An arginine in a surface loop is the landmark of this site, with more arginines nearby and a patch of hydrophobic side chains on the adjoining strands. The target is a colicin E3-like ribonuclease domain-containing protein from Actinomycetota, possibly just one domain of it, and the binder is a nanobody. Every structure and every shift in binding described here comes from computation, not experiment.

The target sequence: MPYQSIPENCFIRRLERYFYRGRHIWISNDRRFRYTWDSLHGEVEAYTRRGWHVGVLDCNGRQIGGAVKGRRIDV

The starting nanobody: QVQLQESGGGLVEAGGSLRLSCLGSGLYFDLIAMGWFRQAPGKEREFVASISFIGGSTNYADSVKGRFTISRDNAKNTVYLQMSSLKPEDTAVYYCAGKDHRDNAVWGQGTQVTVSS

This is the structural model for those sequences.
Amino acid sequence: MPYQSIPENCFIRRLERYFYRGRHIWISNDRRFRYTWDSLHGEVEAYTRRGWHVGVLDCNGRQIGGAVKGRRIDV
Amino acid sequence: QVQLQESGGGLVEAGGSLRLSCLGSGLYFDLIAMGWFRQAPGKEREFVASISFIGGSTNYADSVKGRFTISRDNAKNTVYLQMSSLKPEDTAVYYCAGKDHRDNAVWGQGTQVTVSS
Repeated sequence: MPYQSIPENCFIRRLERYFYRGRHIWISNDRRFRYTWDSLHGEVEAYTRRGWHVGVLDCNGRQIGGAVKGRRIDV
Repeated sequence: QVQLQESGGGLVEAGGSLRLSCLGSGLYFDLIAMGWFRQAPGKEREFVASISFIGGSTNYADSVKGRFTISRDNAKNTVYLQMSSLKPEDTAVYYCAGKDHRDNAVWGQGTQVTVSS
């Protein structure tokens, strides 16, 4: 199954990134949010700085999906 | 624990401009979105504009599209509403509101905008 790489024009490529607990995590410029790349769907998953899922974004930063209740990552 | 304080209201002539500010304090960083609402005398409070903090997307009521712009300055914990081409029907108390990831809302005390003809 082909996985999608992060497009060159994706906004997260311009953000600070770190690696933690087996995943790459990007930090929003205001440092309030954390992002991960969903290579299966070519989407950006957004989390609070405490790791609670808050939505799905496209590569232009437009929200295209809502929070999945209870979904978390380690940050 | 989030407190919001609006400012920048006042009296302005029709066709004029005004910039409202909403300063956040406390657990401001727990908010995922903020917006502006307004209430004219004898009317229900109505949505004006919102900005999502998770991606910066904005939404506007049809009555203000093209005339009002919502923006933010995270360094100052402030959200703005730039109002232009003001009309007498824009006269209202303008309220700032914020929402956290658990859908809890917080409201400011409001600032009066009066547009004279």

Residues are numbered sequentially along each chain, not by an antibody scheme. That landmark arginine is the target's Arg32, which hydrogen-bonds with the backbone of the binder's CDR1. Each variant is made from the running best, initially the starting design, and compared with it.

What happens with arginine in place of the binder's Asp30? This CDR1 aspartate only grazes the target's Arg32 and Arg49. The variant is predicted to bind more weakly and is dropped. No reliable pose emerges, so its contacts are unknown, but a positive charge beside those arginines would plausibly be repelled.

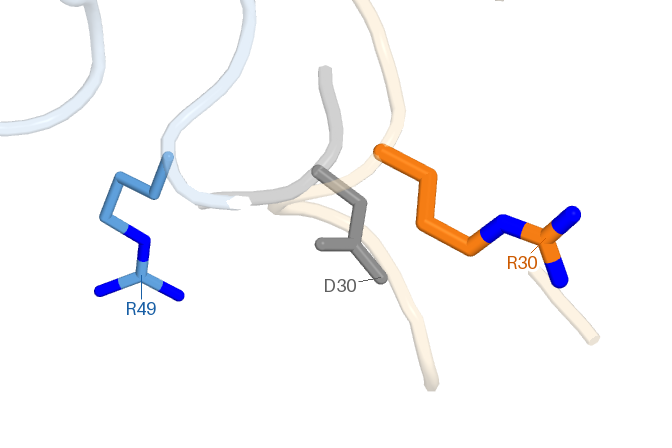
Arginine in place of the binder's Asp30 near the target's Arg49, with the old side chain gray, the new one orange and target residues blue. Throughout, dashed lines are the polar contacts of just the one model drawn; a bond that most other predictions lack is treated as absent in the text.

How does valine do in place of His101? In CDR3, the histidine rests against the target's Thr48 and Trp52. Predicted binding is about the same, and the histidine stays. Valine leans on the target's Val54 instead, while the binder's Leu31 loses its backbone hydrogen bond to Arg32. The gains and losses may roughly cancel.

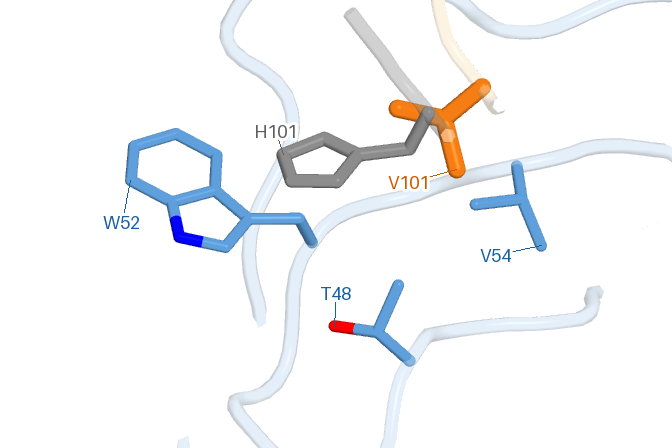
Valine in place of the binder's His101, with the target's Thr48, Trp52 and Val54.

What about alanine in place of the binder's Asp30? The change removes the carboxylate lying at the edge of the target's Arg32 and Arg49. This variant is predicted to bind more weakly, and the aspartate is retained. The complex cannot be modelled with confidence. Since both a neutral and a positive replacement fall short, the negative charge itself probably helps, despite its faint contact.

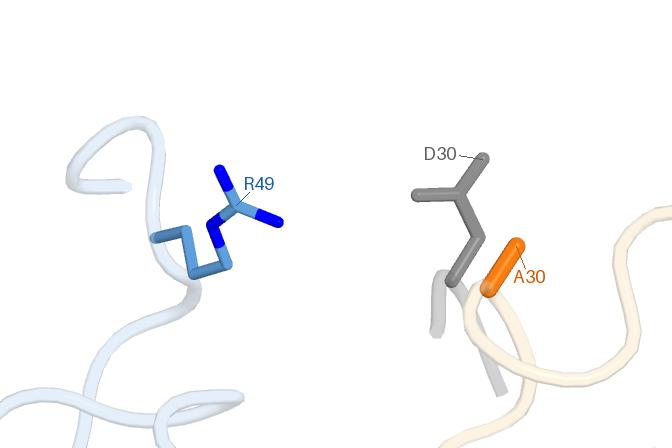
Alanine in place of the binder's Asp30, with the target's Arg49.

What does proline do in place of the binder's Gly55? The glycine, in CDR2, just brushes the target's Leu57 and Gly61. The result is a design predicted to bind more weakly, so it is set aside. Its position on the target is uncertain. Proline restricts the backbone and lacks an amide hydrogen, either of which might disturb this loop.

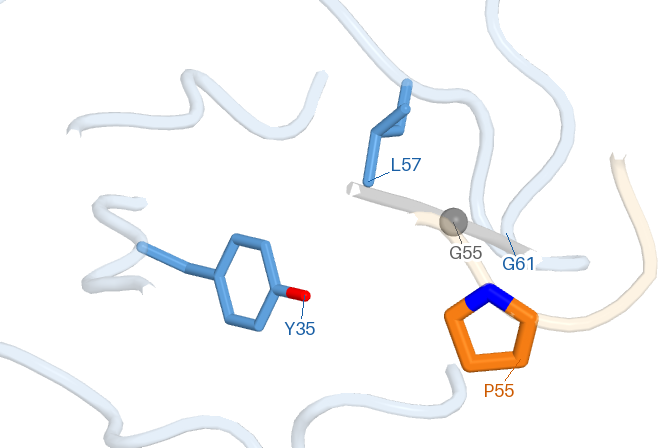
Proline in place of the binder's Gly55, laid onto the earlier design's pose, with the target's Tyr35, Leu57 and Gly61.

What comes of aspartate in place of Leu27? This CDR1 leucine makes no lasting contact with the target. The variant is predicted to bind much more tightly and becomes the running best. Asp27 reaches the fringe of the target's Arg49 and Arg50, while the binder's Ile54 slips off the target's Leu57. Such light contact hardly explains so large a gain, but charges attract over a distance, and an acid likely suits this positive patch better than a leucine.

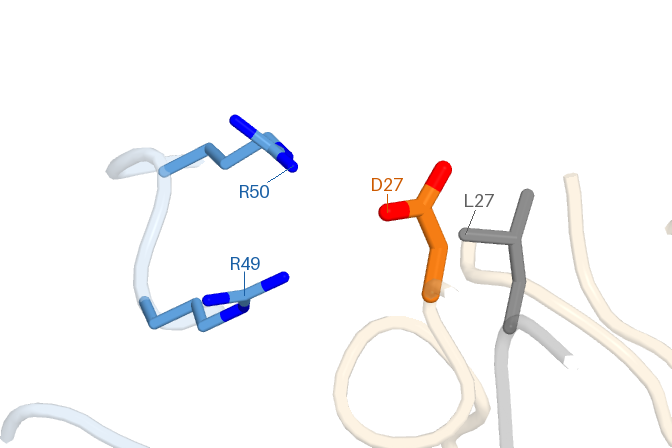
Aspartate in place of the binder's Leu27, with the target's Arg49 and Arg50.

How about aspartate in place of Phe29, together with tyrosine in place of His101? The CDR1 phenylalanine lies against the target's Arg32 and Arg49, and the histidine against Thr48 and Trp52. The pair is predicted to bind far more weakly, and neither change is kept. Asp29 forms salt bridges with both arginines, Tyr101 keeps the histidine's partners, and the binder's Ile32 gains contact with the target's Val54. However, the binder's Asp30 loses the salt bridges to Arg49 and Arg50 that it makes in the running best. The new acid may merely compete with its neighbor while giving up a ring well suited to arginine's flat end, though the tyrosine could also be responsible.

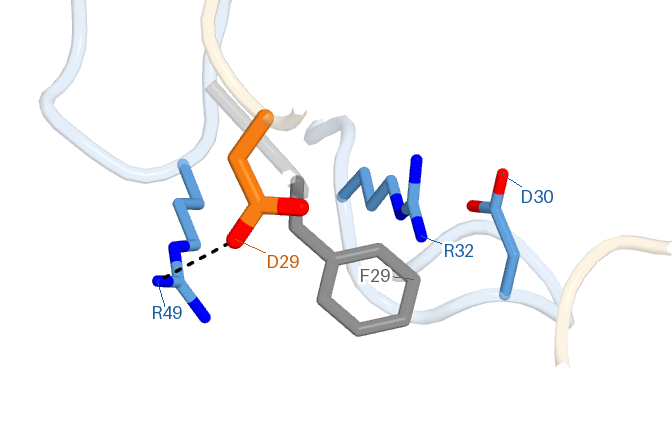
Aspartate in place of the binder's Phe29, with the target's Asp30, Arg32 and Arg49.

What follows from isoleucine in place of Leu31 and tryptophan in place of Ile54? Leu31 makes a backbone hydrogen bond to the target's Arg32, and Ile54, in CDR2, sits on the target's Phe33 and Val54. This variant is predicted to bind much more weakly and goes no further. Trp54 spreads over the target's Phe33, Ala46, Val54, Gly55, Leu57 and Gln63, with a backbone hydrogen bond to Tyr35. The binder's Ile32 gains contact with Val54, and its Asn77 hydrogen-bonds to Arg32. Yet Ile31 only skims Arg32 and Phe33, and the backbone bonds to Arg32 from binder positions 28 and 31 are both gone. Losing them may outweigh the added packing, but the two changes cannot be judged separately.

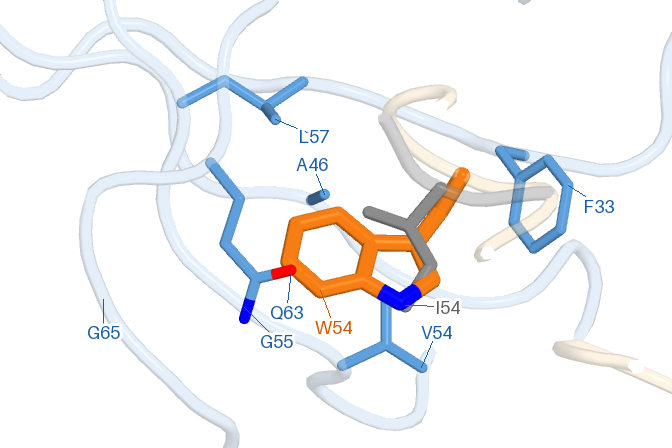
Tryptophan in place of the binder's Ile54, with the target's Phe33, Ala46, Val54, Gly55, Leu57, Gln63 and Gly65.

What is the effect of leucine in place of Ile54 alone? The isoleucine nestles against the target's Phe33 and Val54, and leucine is the same size but branches farther from the backbone. The variant is predicted to bind far more weakly, leaving the running best as it was. With no dependable pose, there are no contacts to explain why so modest a change costs so much in this loop.

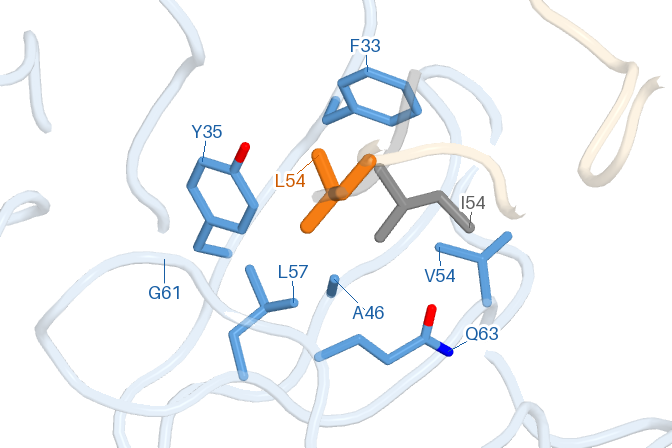
Leucine in place of the binder's Ile54, with the target's Phe33, Tyr35, Ala46, Val54, Leu57, Gly61 and Gln63.

Does alanine in place of Arg102 make a difference? This CDR3 arginine has no consistent partner on the target. The variant is predicted to bind more tightly and takes over as the running best, carrying Asp27 with it. Alanine makes no steady contact either, but Asp27 now forms a salt bridge with the target's Arg49. Shedding a positive charge may ease the approach to an arginine-rich surface, although local contacts offer no direct explanation.

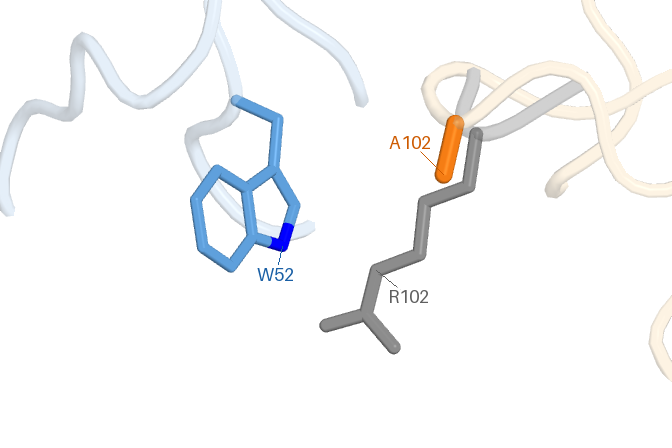
Alanine in place of the binder's Arg102, with the target's Trp52.

How does leucine in place of Ile54 fare with Ala102 present? The isoleucine still rests on the target's Phe33 and Val54. Once more the design is predicted to bind much more weakly, and it is discarded. Again no trustworthy pose is found, so the distant CDR3 change does not appear to alter how this loop responds.

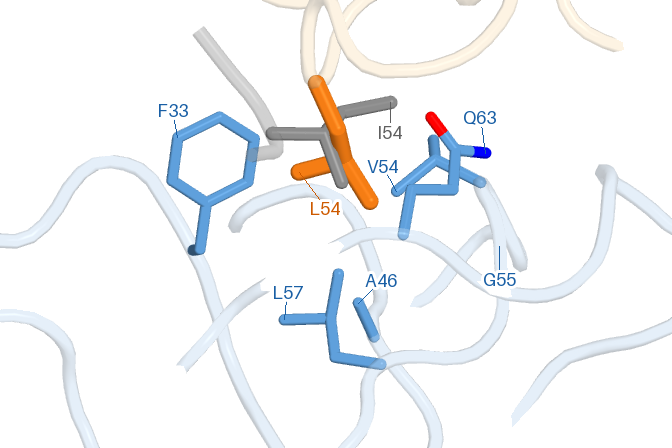
Leucine in place of the binder's Ile54, with the target's Phe33, Ala46, Val54, Gly55, Leu57 and Gln63.

What happens with phenylalanine in place of both Ile32 and the binder's Gly55? Ile32, in CDR1, presses on the target's Phe33 and Val54, while the glycine hardly reaches Gly61. The variant is predicted to bind far more weakly, so both original residues remain. It has no well-defined pose. A ring may be too bulky where Ile32 meets the strands, but either change could be the cause.

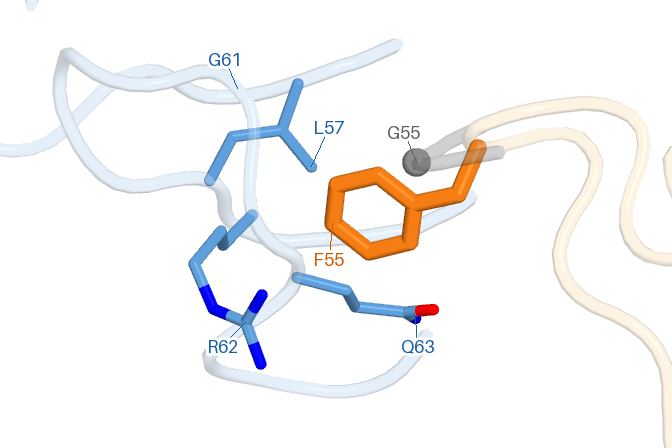
Phenylalanine in place of the binder's Gly55, with the target's Leu57, Gly61, Arg62 and Gln63.

What about leucine in place of Ile54 along with histidine in place of the binder's Gly55? The old pair contacts the target's Phe33 and Val54 through the isoleucine and grazes Gly61 through the glycine. Predicted binding is essentially unchanged, and the running best stands. Leu54 covers the target's Phe33, Val54 and Leu57, while His55 lies against Gln63 and hydrogen-bonds to it. Because leucine alone fares so poorly, the histidine seems to compensate, perhaps by giving the loop another foothold.

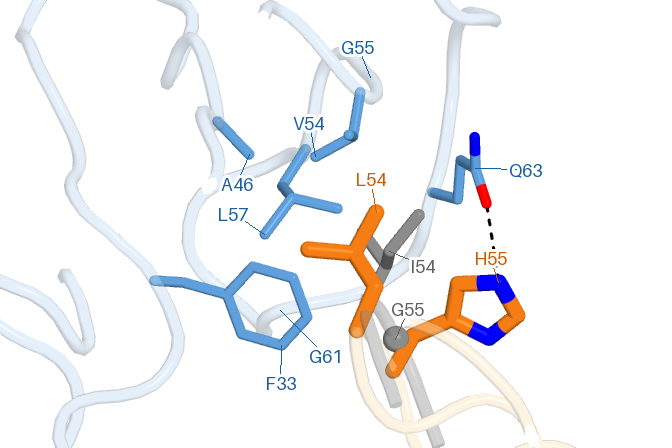
Leucine and histidine in place of the binder's Ile54 and Gly55, with the target's Phe33, Ala46, Val54, Gly55, Leu57, Gly61 and Gln63.

And leucine in place of Ile54 with isoleucine in place of the binder's Gly55? As before, Ile54 meets the target's Phe33 and Val54, and the glycine is barely within reach of Gly61. This combination is predicted to bind more tightly, and both changes join the running best. Leu54 again extends across Phe33, Val54 and Leu57, and Ile55 settles against the target's Gln63. With leucine at 54, isoleucine outdoes both glycine and histidine at 55, suggesting that a snug nonpolar fit matters more there than a hydrogen bond. Whether Ile55 needs the leucine is untested.

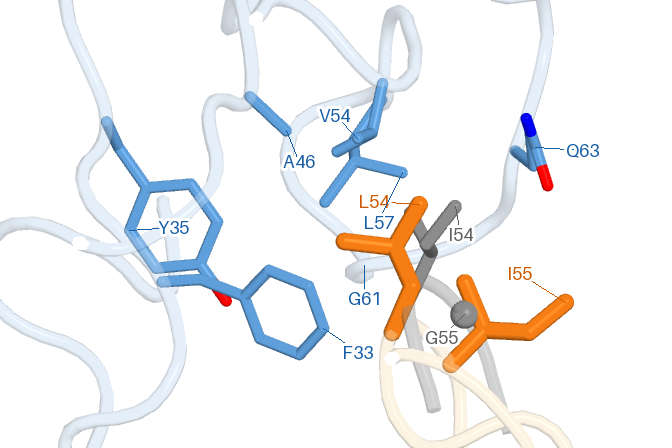
Leucine and isoleucine in place of the binder's Ile54 and Gly55, with the target's Phe33, Tyr35, Ala46, Val54, Leu57, Gly61 and Gln63.

What does tryptophan do in place of Phe53? This CDR2 ring lies against the target's Arg32 and Phe33. The variant is predicted to bind much more weakly and is not kept. Tryptophan has the same partners, but the binder's framework residue Arg72 loses its salt bridge to the target's Asp30, along with its unfavorable closeness to Arg32. The larger ring may push the framework away without gaining a new partner.

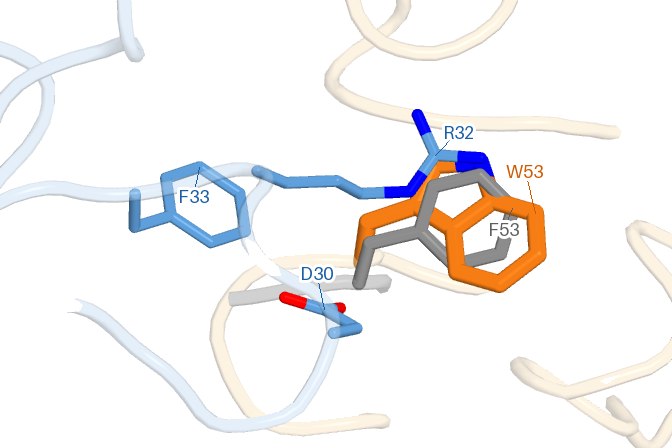
Tryptophan in place of the binder's Phe53, with the target's Asp30, Arg32 and Phe33.

How does phenylalanine do in place of Leu31? The leucine's contact is its backbone hydrogen bond to the target's Arg32. The design is predicted to bind more weakly, so leucine stays. The hydrogen bond survives, but the binder's framework residue Asn74 no longer touches the target's Asp30. This side chain may help shape CDR1, so that a different one shifts how the binder sits.

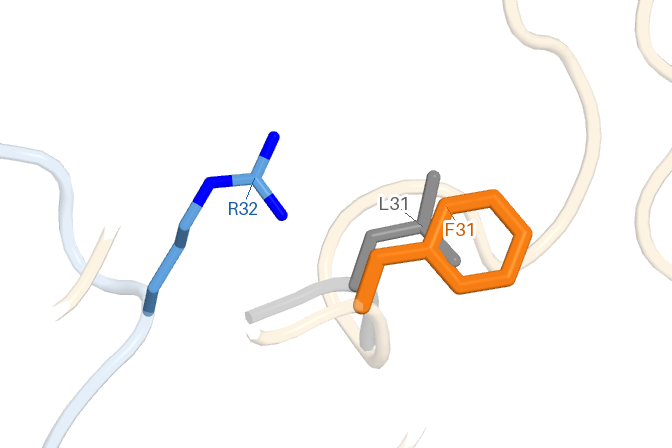
Phenylalanine in place of the binder's Leu31, with the target's Arg32.

What comes of phenylalanine in place of Ile55? The isoleucine rests on the target's Gln63. This variant is predicted to bind more weakly, and isoleucine is retained. Phe55 touches both Gln63 and Leu57, while the binder's Leu54 leaves Leu57 for the target's Ala46. The ring seems to displace its neighbor instead of filling spare room.

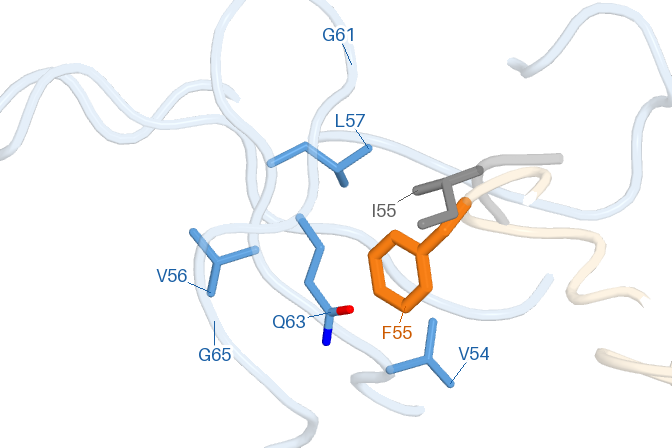
Phenylalanine in place of the binder's Ile55, with the target's Val54, Val56, Leu57, Gly61, Gln63 and Gly65.

The best design overall carries Asp27, Leu54, Ile55 and Ala102. It is predicted to bind much more tightly than the starting nanobody, with a confidently modelled interface.

Its sequence: QVQLQESGGGLVEAGGSLRLSCLGSGDYFDLIAMGWFRQAPGKEREFVASISFLIGSTNYADSVKGRFTISRDNAKNTVYLQMSSLKPEDTAVYYCAGKDHADNAVWGQGTQVTVSS

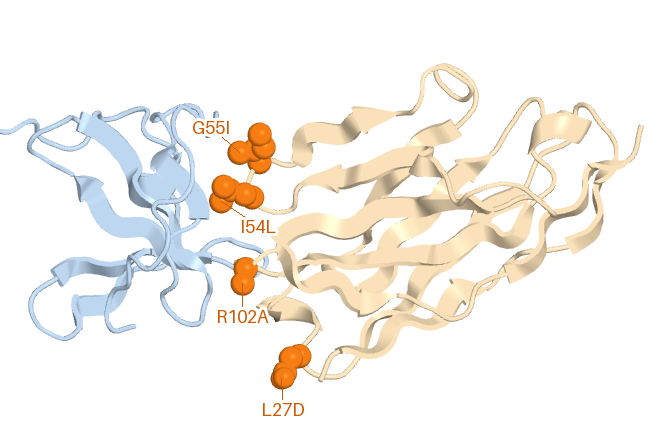
The whole final complex, with the target pale blue, the binder pale orange and the side chains that differ from the start as orange spheres.

So what does this target want from a binder? The predictions favor acids at binder positions 27 and 30, which both end up paired with the target's Arg49 and Arg50, and a small neutral residue over arginine at 102. Around the target's Arg32, they favor keeping the backbone hydrogen bonds from Tyr28 and Leu31, flanked by the rings of Phe29 and Phe53. The target's Phe33, Val54 and Leu57 suit medium-sized aliphatic side chains, supplied by Ile32 and Leu54, with Ile55 against Gln63. At the edges, the binder's Arg72 and Asn74 hold the target's Asp30, and His101 meets Trp52, although valine does about as well at 101.

The predictions argue against removing the acid at binder position 30, putting proline at 55, using leucine at 54 while 55 is still glycine, and introducing larger rings at 31, 53 or 55. An acid at 29, phenylalanine at 32 and tryptophan at 54 also call for caution, though each appears only alongside another change.